Minibinder mutations against a Segatella copri nucleotidyltransferase family protein

Target sequence: MLKQQKIFFDFLRFCIGSAKEIPGSLKEVDWKELYAIAKKQCLVGVLSDGIKKLPAEHVRIKKELLQ

Starting binder sequence: SSAARISRRTAILEIIGILRFLRAAPDEDHRDVNAEAVRVQERRFRRAGLISPSVARLLERARERAYRAAESGRPDPELDALIEELERLARAAQ

Here is the predicted structure of the unmutated complex.
């Protein structure tokens, strides 16, 4: 829970343009948990836009979760 | 796109949600990130035609006050009034 909240915050900084690089912590992400956090914080759209910036290997998994 | 499928009411309510998290932010990092998230969503929804320039100005004022209220830890009745007005506008936009 707290680990995924920290990963969410790091990724959010990337999604909004405050961080330029994809956070290394993303390799430990639980995408279902990240989506749940984003939903609670009203940031699903922001997360979705940031996910579109990720390399293609991430896109397939995230596409399933974002529907 | 997902922005095109969201109502004007939903757009305003989503930003109000972020404003409440900004107000409750535990430290400067969370304040800065949530404040930027408000700006990002305001721009996104404005470009999609979901919020008017007048609503955007109210959101900007609310963001600034929420940031200061979170920083000080003190109540801000003017922020409360701005959020109530934004909620009223969201209902009217339905």
């Amino acid at each position: 829970m707290l680990k995924q909240q920290k990963i969410f915050f790091d990724f959010l900084r990337f999604c909004i343009g405050s961080a330029k690089e994809i956070p290394g912590s993303l390799k430990e992400v639980d995408w279902k948990e990240l989506y749940a956090i984003a939903k609670k914080q009203c940031l699903v759209g922001v997360l979705s836009d940031g996910i579109k910036k990720l390399p293609a290997e991430h896109v397939r998994i995230k596409k399933e979760l974002l529907q | 796109s997902s922005a095109a499928r969201i109502s004007r009411r939903t757009a305003i309510l989503e930003i109000i949600g972020i404003l409440r998290f900004l107000r409750a932010a535990p430290d400067e990092d969370h304040r800065d990130v949530n404040a930027e998230a408000v700006r990002v969503q305001e721009r996104r929804f404005r470009r999609a035609g979901l919020i008017s320039p007048s609503v955007a100005r109210l959101l900007e004022r609310a963001r600034e006050r929420a940031y200061r209220a979170a920083e000080s830890g003190r109540p801000d009745p003017e922020l409360d009034a701005l959020i109530e007005e934004l909620e009223r506008l969201a209902r009217a936009a339905q």

The target is a nucleotidyltransferase family protein from Segatella copri, or possibly one domain of it. The site is mostly helical and joins two stretches of the target chain. One supplies Phe9, Leu12, Arg13 and Ile16, and the other Lys40, Gln41, Cys42, Leu43, Gly45, Val46 and Asp49.

The binder has 94 residues. At the start, its first helix sets Ile18 against target Cys42 and Leu43, and Phe21 against target Lys40 and Gln41. Its second helix runs from target Phe9 past Ile16 to Gly45 and Val46. Both chains have a Gln41.

All structures here, and all gains and losses in binding, come from computation rather than measurement. Each step mutates the parent, meaning the best design so far, and is compared with it.

Step 1 combines Phe21Tyr and Ala25Val, and predicted affinity rises sharply. Binder Tyr21 still rests on target Gln41 but leaves Lys40, while position 25, in a binder loop, has no lasting contact before or after. Elsewhere, binder Asn34 gains a hydrogen bond to target Gln41, and binder Arg44 comes off target Gly45. The new bond may contribute, but neither mutation can be credited alone. Both are carried forward.

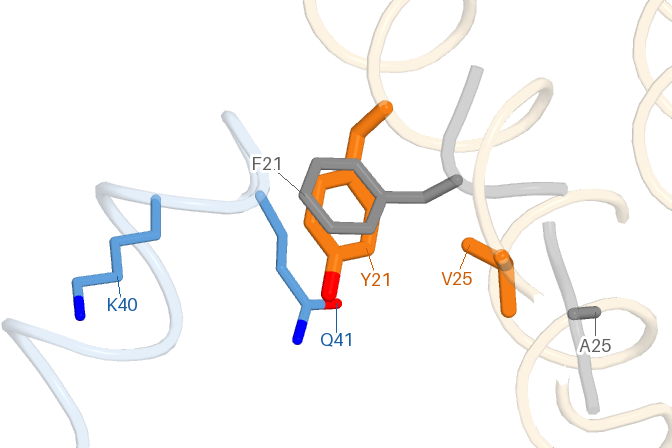
Phe21Tyr and Ala25Val with target Lys40 and Gln41, showing old side chains in gray, new ones in orange and target residues in blue. In every panel, a dashed line is a polar contact in that particular model; the discussion ignores those that don't recur across predictions.

Step 2, Ala37Leu, is predicted to weaken binding greatly. In the parent, Ala37 on the second helix only grazes target Ile16, Leu43 and Val46. With leucine there, the binder cannot be placed reliably. Leucine suits these hydrophobic neighbors chemically, so the likely problem is a lack of room. The parent is kept.

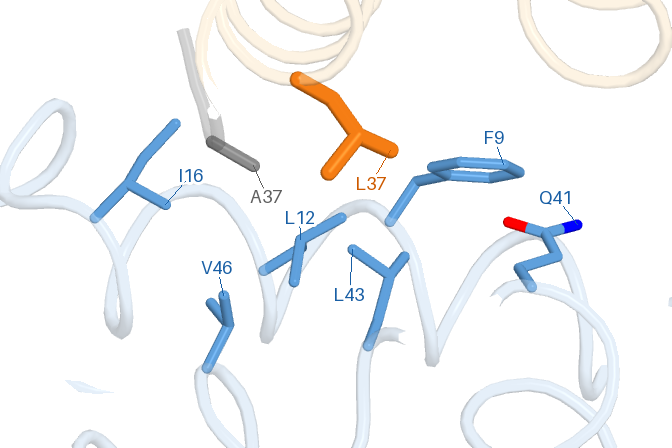
Ala37Leu among target Phe9, Leu12, Ile16, Gln41, Leu43 and Val46.

Step 3 pairs Asn34Lys with Ala37Ile, and predicted affinity is much lower. Binder Lys34 keeps the hydrogen bond to target Gln41 and reaches Leu43. Binder Ile37 presses on target Leu12, Ile16 and Leu43, while binder Val33 loses target Leu12. The branched side chain may make its contacts at the expense of the helix's fit, though the lysine could share the blame. Neither is retained.

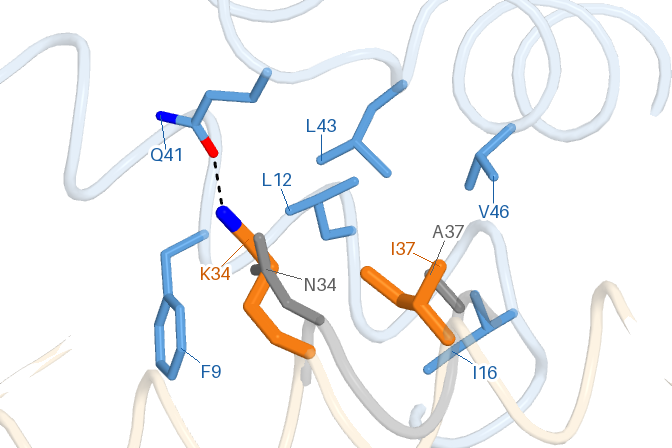
Asn34Lys and Ala37Ile with target Leu12, Ile16, Gln41 and Leu43.

With Val33Lys and Ala37Glu in step 4, predicted affinity falls steeply. The parent's Val33 nestles against target Phe9, Leu12 and Arg13, one helical turn from binder Ala37. The variant yields no trustworthy complex. Both mutations put charge against a largely nonpolar surface, where shedding water is probably costly, and both are dropped.

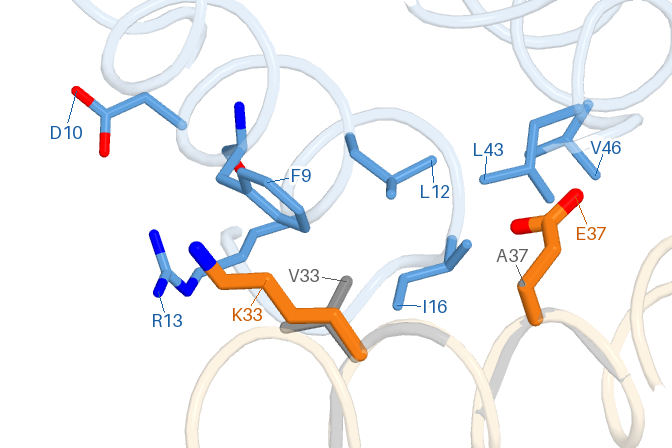
Val33Lys and Ala37Glu laid onto the parent's pose, with target Phe9, Leu12, Arg13, Ile16 and Leu43.

Step 5 introduces Glu14Pro and Asp29Leu, which are predicted to weaken binding severely. The original binder residues are peripheral: Glu14 skims target Cys42, Gly45 and Val46, and Asp29 skims target Arg13. The variant's placement is too uncertain to read contacts from. Proline lacks a backbone amide hydrogen and may distort the first helix, but its effect is not isolated. The parent stands.

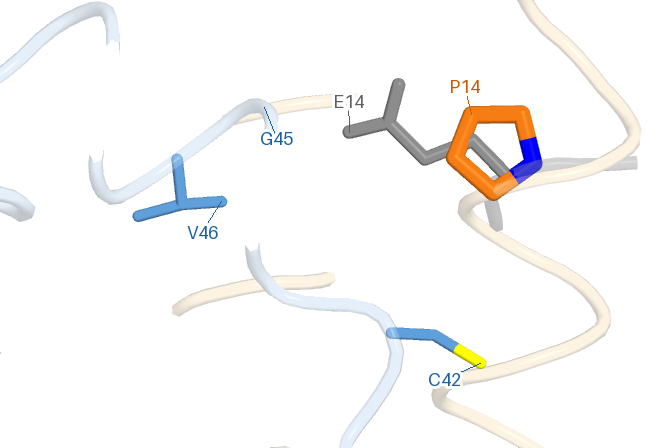
Glu14Pro laid onto the parent's pose, with target Cys42, Gly45 and Val46.

In step 6, Tyr21Phe and Asn34Phe give a lower predicted affinity. Binder Phe21 again touches target Lys40 as well as Gln41. Binder Phe34 lies against target Phe9, Gln41 and Leu43, but cannot make the asparagine's hydrogen bond. The added nonpolar contact may not repay the loss of a polar partner for target Gln41. The pair is discarded.

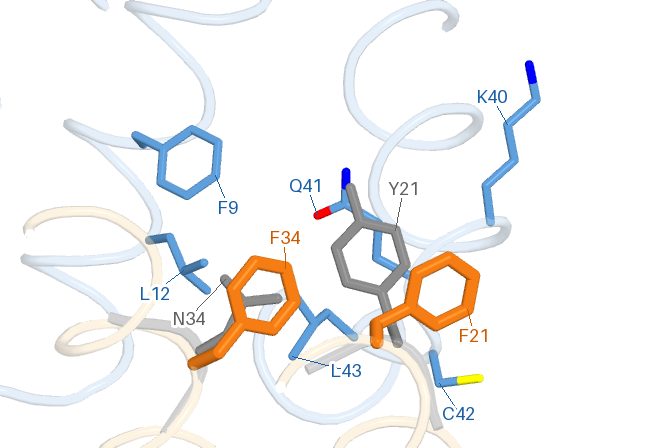
Tyr21Phe and Asn34Phe with target Phe9, Lys40, Gln41 and Leu43.

Step 7 makes His30Ser and Arg44Phe, and predicted affinity falls a long way. In the parent, binder His30 leans on target Phe9 and binder Arg44 forms a salt bridge with target Asp49. No dependable arrangement emerges for the variant. Serine offers little surface to an aromatic ring and phenylalanine cannot pair with a carboxylate, so the second helix plausibly loses support at both ends of the site. Neither mutation is kept.

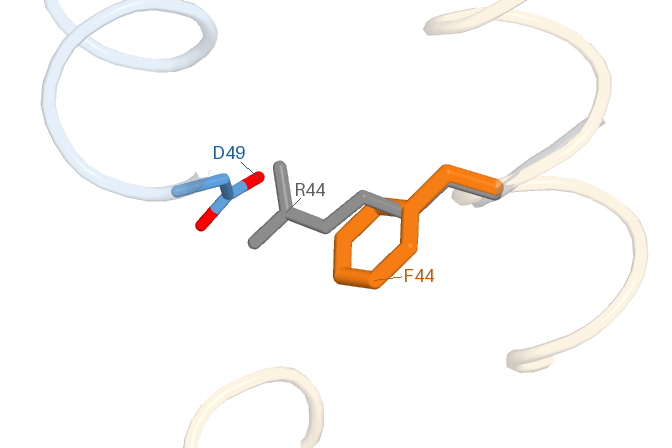
Arg44Phe laid onto the parent's pose, with target Asp49.

Step 8, Ile18Thr, is predicted to strengthen binding. Binder Ile18 offers only nonpolar contact to target Cys42 and Leu43. Threonine stays against Leu43 and hydrogen bonds to the target backbone at Gln41 and Cys42. The second helix also engages further: binder Ala37 meets target Leu43, binder Gln41 bonds to the backbone of target Cys42, and binder Arg44 returns to target Gly45. Threonine seems to suit this spot because it has a hydroxyl for the backbone and a methyl group for the leucine. This variant becomes the parent.

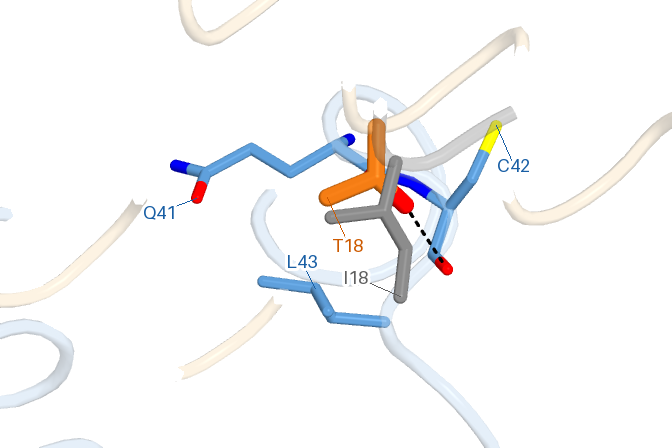
Ile18Thr with target Gln41, Cys42 and Leu43.

Step 9 brings Ala37Gly and Arg44Met, and predicted affinity is far lower. Binder Gly37 only brushes target Leu43, which alanine contacts firmly. Binder Met44 lies along target Gly45, Val46 and Asp49 without the salt bridge. Binder Thr18 also trades its backbone hydrogen bonds for simple contact with target Cys42. The lost methyl group, glycine's flexibility and the lost charge could each contribute. The parent is unchanged.

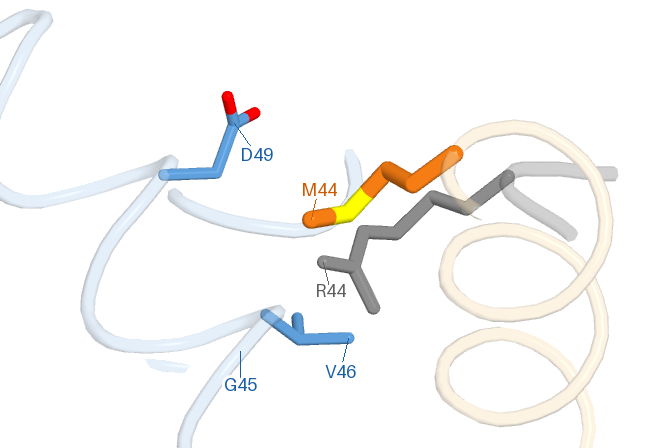
Arg44Met with target Gly45, Val46 and Asp49.

With Ala37Trp in step 10, predicted affinity falls heavily. The parent's alanine fits against target Leu43, whereas the tryptophan variant has no well-defined binding position. As with leucine, the side chain is probably too large for the space under the helix, and it is rejected.

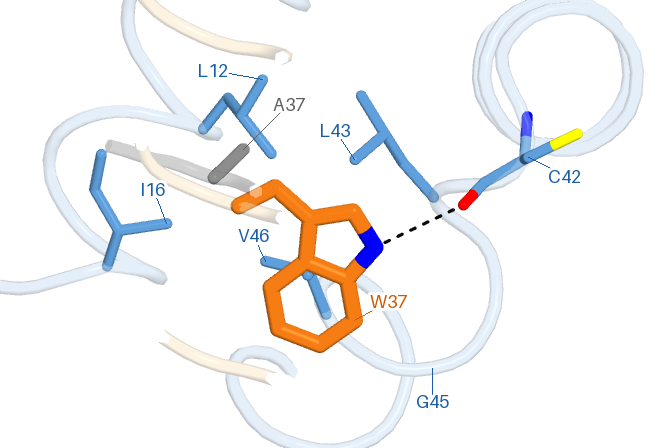
Ala37Trp among target Leu12, Ile16, Cys42, Leu43, Gly45 and Val46.

Step 11 makes Ala37Asn, and predicted affinity is much lower. Alanine's contact with target Leu43 gives way to a complex too uncertain to interpret. Asparagine is far smaller than tryptophan, but it still exceeds alanine and would put a polar amide among hydrophobic side chains, which may explain the loss. Alanine stays.

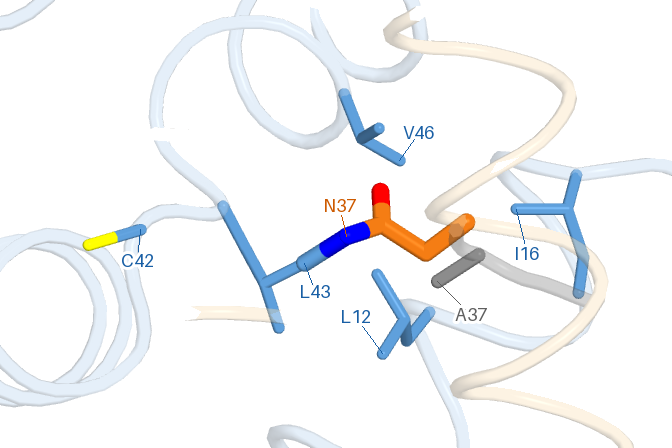
Ala37Asn among target Leu12, Ile16, Cys42, Leu43 and Val46.

In step 12, Arg5Gly and His30Arg together are predicted to strengthen binding. Binder position 5 lies in a loop and makes no persistent target contact in either form. Binder Arg30 rests on target Phe9, as the histidine does. Arginine can interact favorably with an aromatic face, but the contacts do not reveal the source of the gain. Both mutations pass into the new parent.

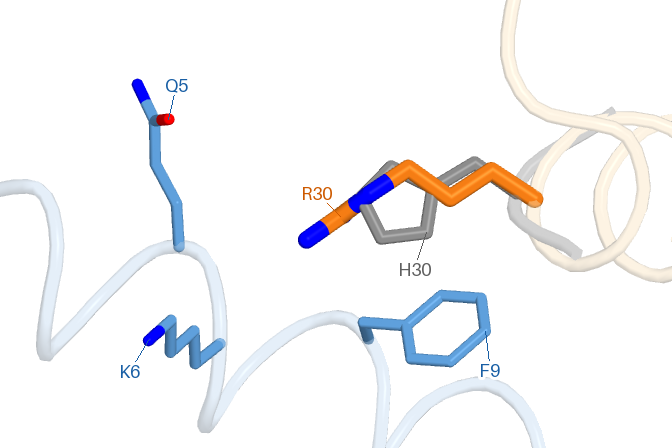
His30Arg with target Gln5, Lys6 and Phe9.

Step 13 couples Tyr21Trp with Asn34Ser, and predicted affinity is about the same. In the parent, binder Tyr21 and Asn34 both hydrogen bond to target Gln41. Those bonds disappear, and binder Ser34 scarcely reaches target Phe9, but binder Trp21 spreads over target Phe8, Phe9, Leu12, Gln41 and Leu43. Target Cys42 gains contact with binder Glu14 and loses its backbone bond to binder Thr18. Broader packing appears to offset the lost polar contacts. The parent is retained.

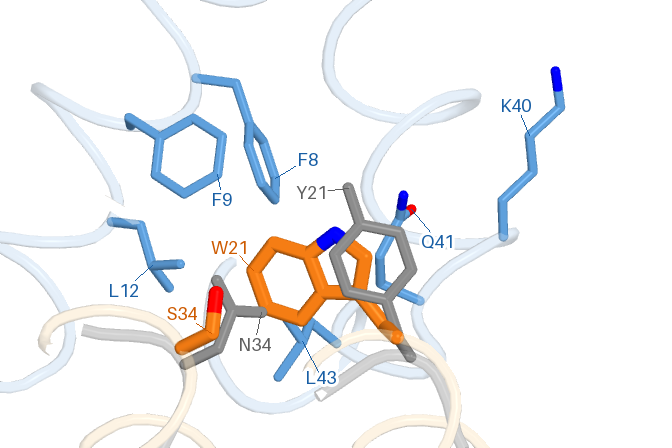
Tyr21Trp and Asn34Ser with target Phe8, Phe9, Leu12, Gln41 and Leu43.

Step 14, Gln41Tyr on the binder's second helix, is predicted to weaken binding substantially. The glutamine bonds to the backbone of target Cys42 and touches target Leu43 and Val46. Tyrosine preserves these contacts, adds a backbone bond to target Gly45 and packs more widely. The contacts do not explain the loss, although fitting a rigid ring here might cause strain. Glutamine is kept.

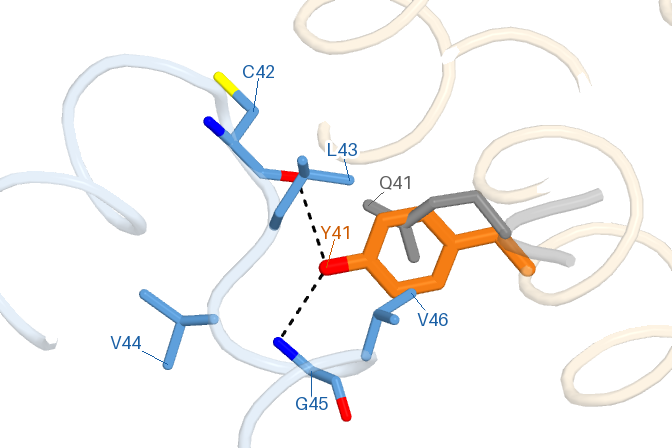
Binder Gln41Tyr with target Cys42, Leu43, Val44, Gly45 and Val46.

Step 15 joins Asp29Leu to Val33Tyr, and predicted affinity falls sharply. Binder Asp29 is only just within reach of target Phe9, while binder Val33 sits against target Phe9, Leu12 and Arg13. The variant cannot be positioned with any certainty. Tyrosine may overfill the valine's space, but Asp29Leu also appears in step 5 and cannot be ruled out. Both are set aside.

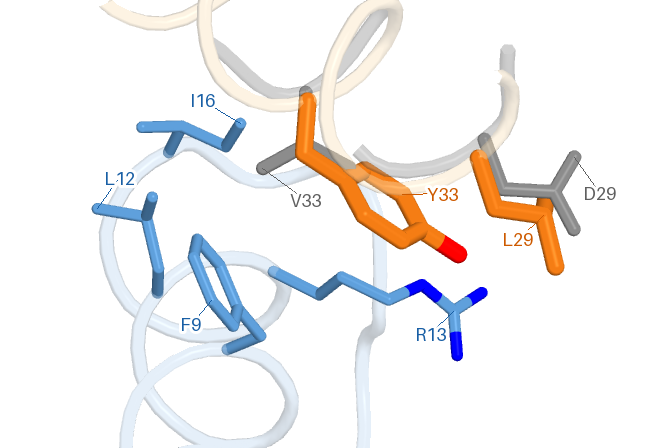
Val33Tyr and Asp29Leu with target Phe9, Leu12, Arg13 and Ile16.

In step 16, Asp29Glu and Glu36Ala leave predicted affinity essentially unchanged. The longer binder Glu29 settles onto target Phe9, while binder Ala36 gives up most of the glutamate's contact with target Ile16. Binder Gln41 also slips off target Leu43. These shifts may cancel, or each may matter little. The parent stays.

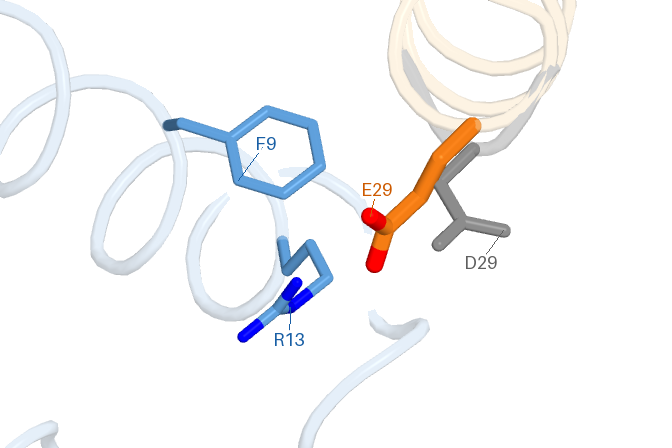
Asp29Glu with target Phe9 and Arg13.

Step 17 makes Tyr21Phe alone, and predicted affinity holds steady. The binder's ring still lies on target Gln41 but no longer hydrogen bonds to it, so the hydroxyl looks dispensable in this parent. That points toward Asn34Phe as the cost in step 6 and cautions against crediting tyrosine for step 1, though both steps have different parents. Tyr21 remains in place.

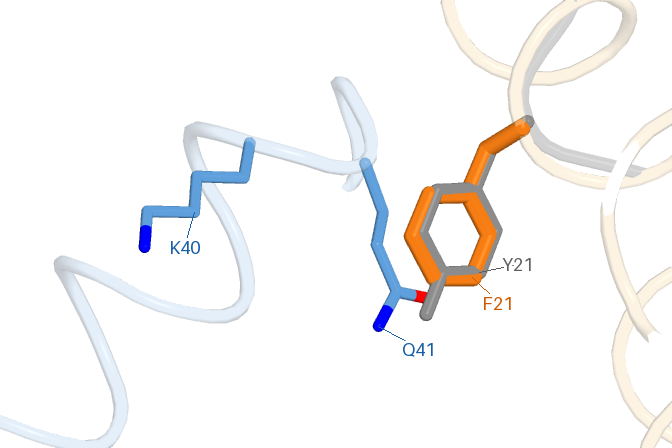
Tyr21Phe with target Lys40 and Gln41.

Step 18, Glu36Leu, has little effect on predicted affinity. Leucine contacts target Ile16 just as glutamate does, and binder Gln41 loses touch with target Leu43. Together with step 16, this suggests that binder position 36 needs neither a charge nor a particular size. The mutation is not adopted.

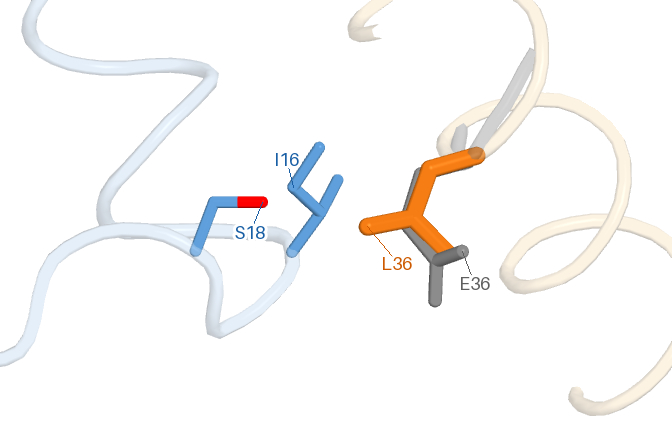
Glu36Leu with target Ile16 and Ser18.

The best design overall comes from step 12 and carries Arg5Gly, Ile18Thr, Phe21Tyr, Ala25Val and His30Arg. Its predicted affinity is far higher than the starting binder's, and its interface is modelled with confidence.

Final binder sequence: SSAAGISRRTAILEIIGTLRYLRAVPDEDRRDVNAEAVRVQERRFRRAGLISPSVARLLERARERAYRAAESGRPDPELDALIEELERLARAAQ

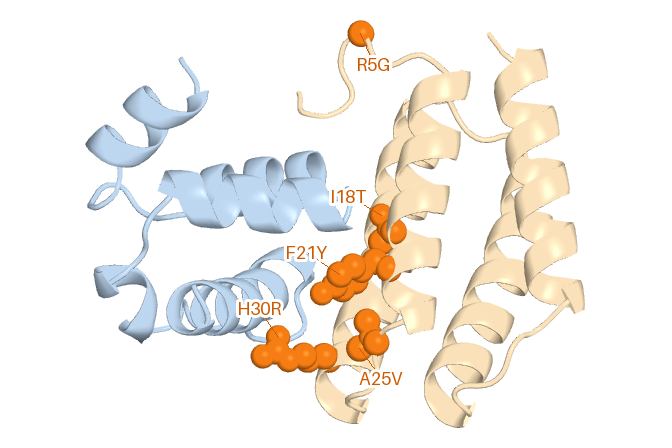
The whole final complex, with the target in pale blue, the binder in pale orange and side chains that differ from the start as orange spheres.

The predictions favor a binder that lays compact side chains on the target's hydrophobic patch and offers polar partners to target Gln41 and the backbone beside it. The clearest preferences, each resting on single mutations, are binder Ala37 against target Leu43, binder Thr18 against the backbone of target Gln41 and Cys42, and glutamine over tyrosine at binder position 41.

Paired mutations give less certain support to binder Val33 on target Phe9 and Leu12, binder Arg30 on target Phe9, and binder Asn34 as a partner for target Gln41. Arginine also looks preferred at binder position 44, although in the final model it contacts target Gly45 without the salt bridge, and target Asp49 hydrogen bonds to binder Ser2. Binder position 21 accepts tyrosine or phenylalanine, or tryptophan alongside Ser34, and position 36 is tolerant.

The predictions disfavor larger or polar residues at binder position 37 most consistently. They also disfavor the combinations that put glycine there, charge or bulk at 33, proline in the first helix, or a nonpolar residue at 44. At this site, a larger side chain that touches more of the target often comes with lower predicted affinity, so close fit appears to matter more than added contact.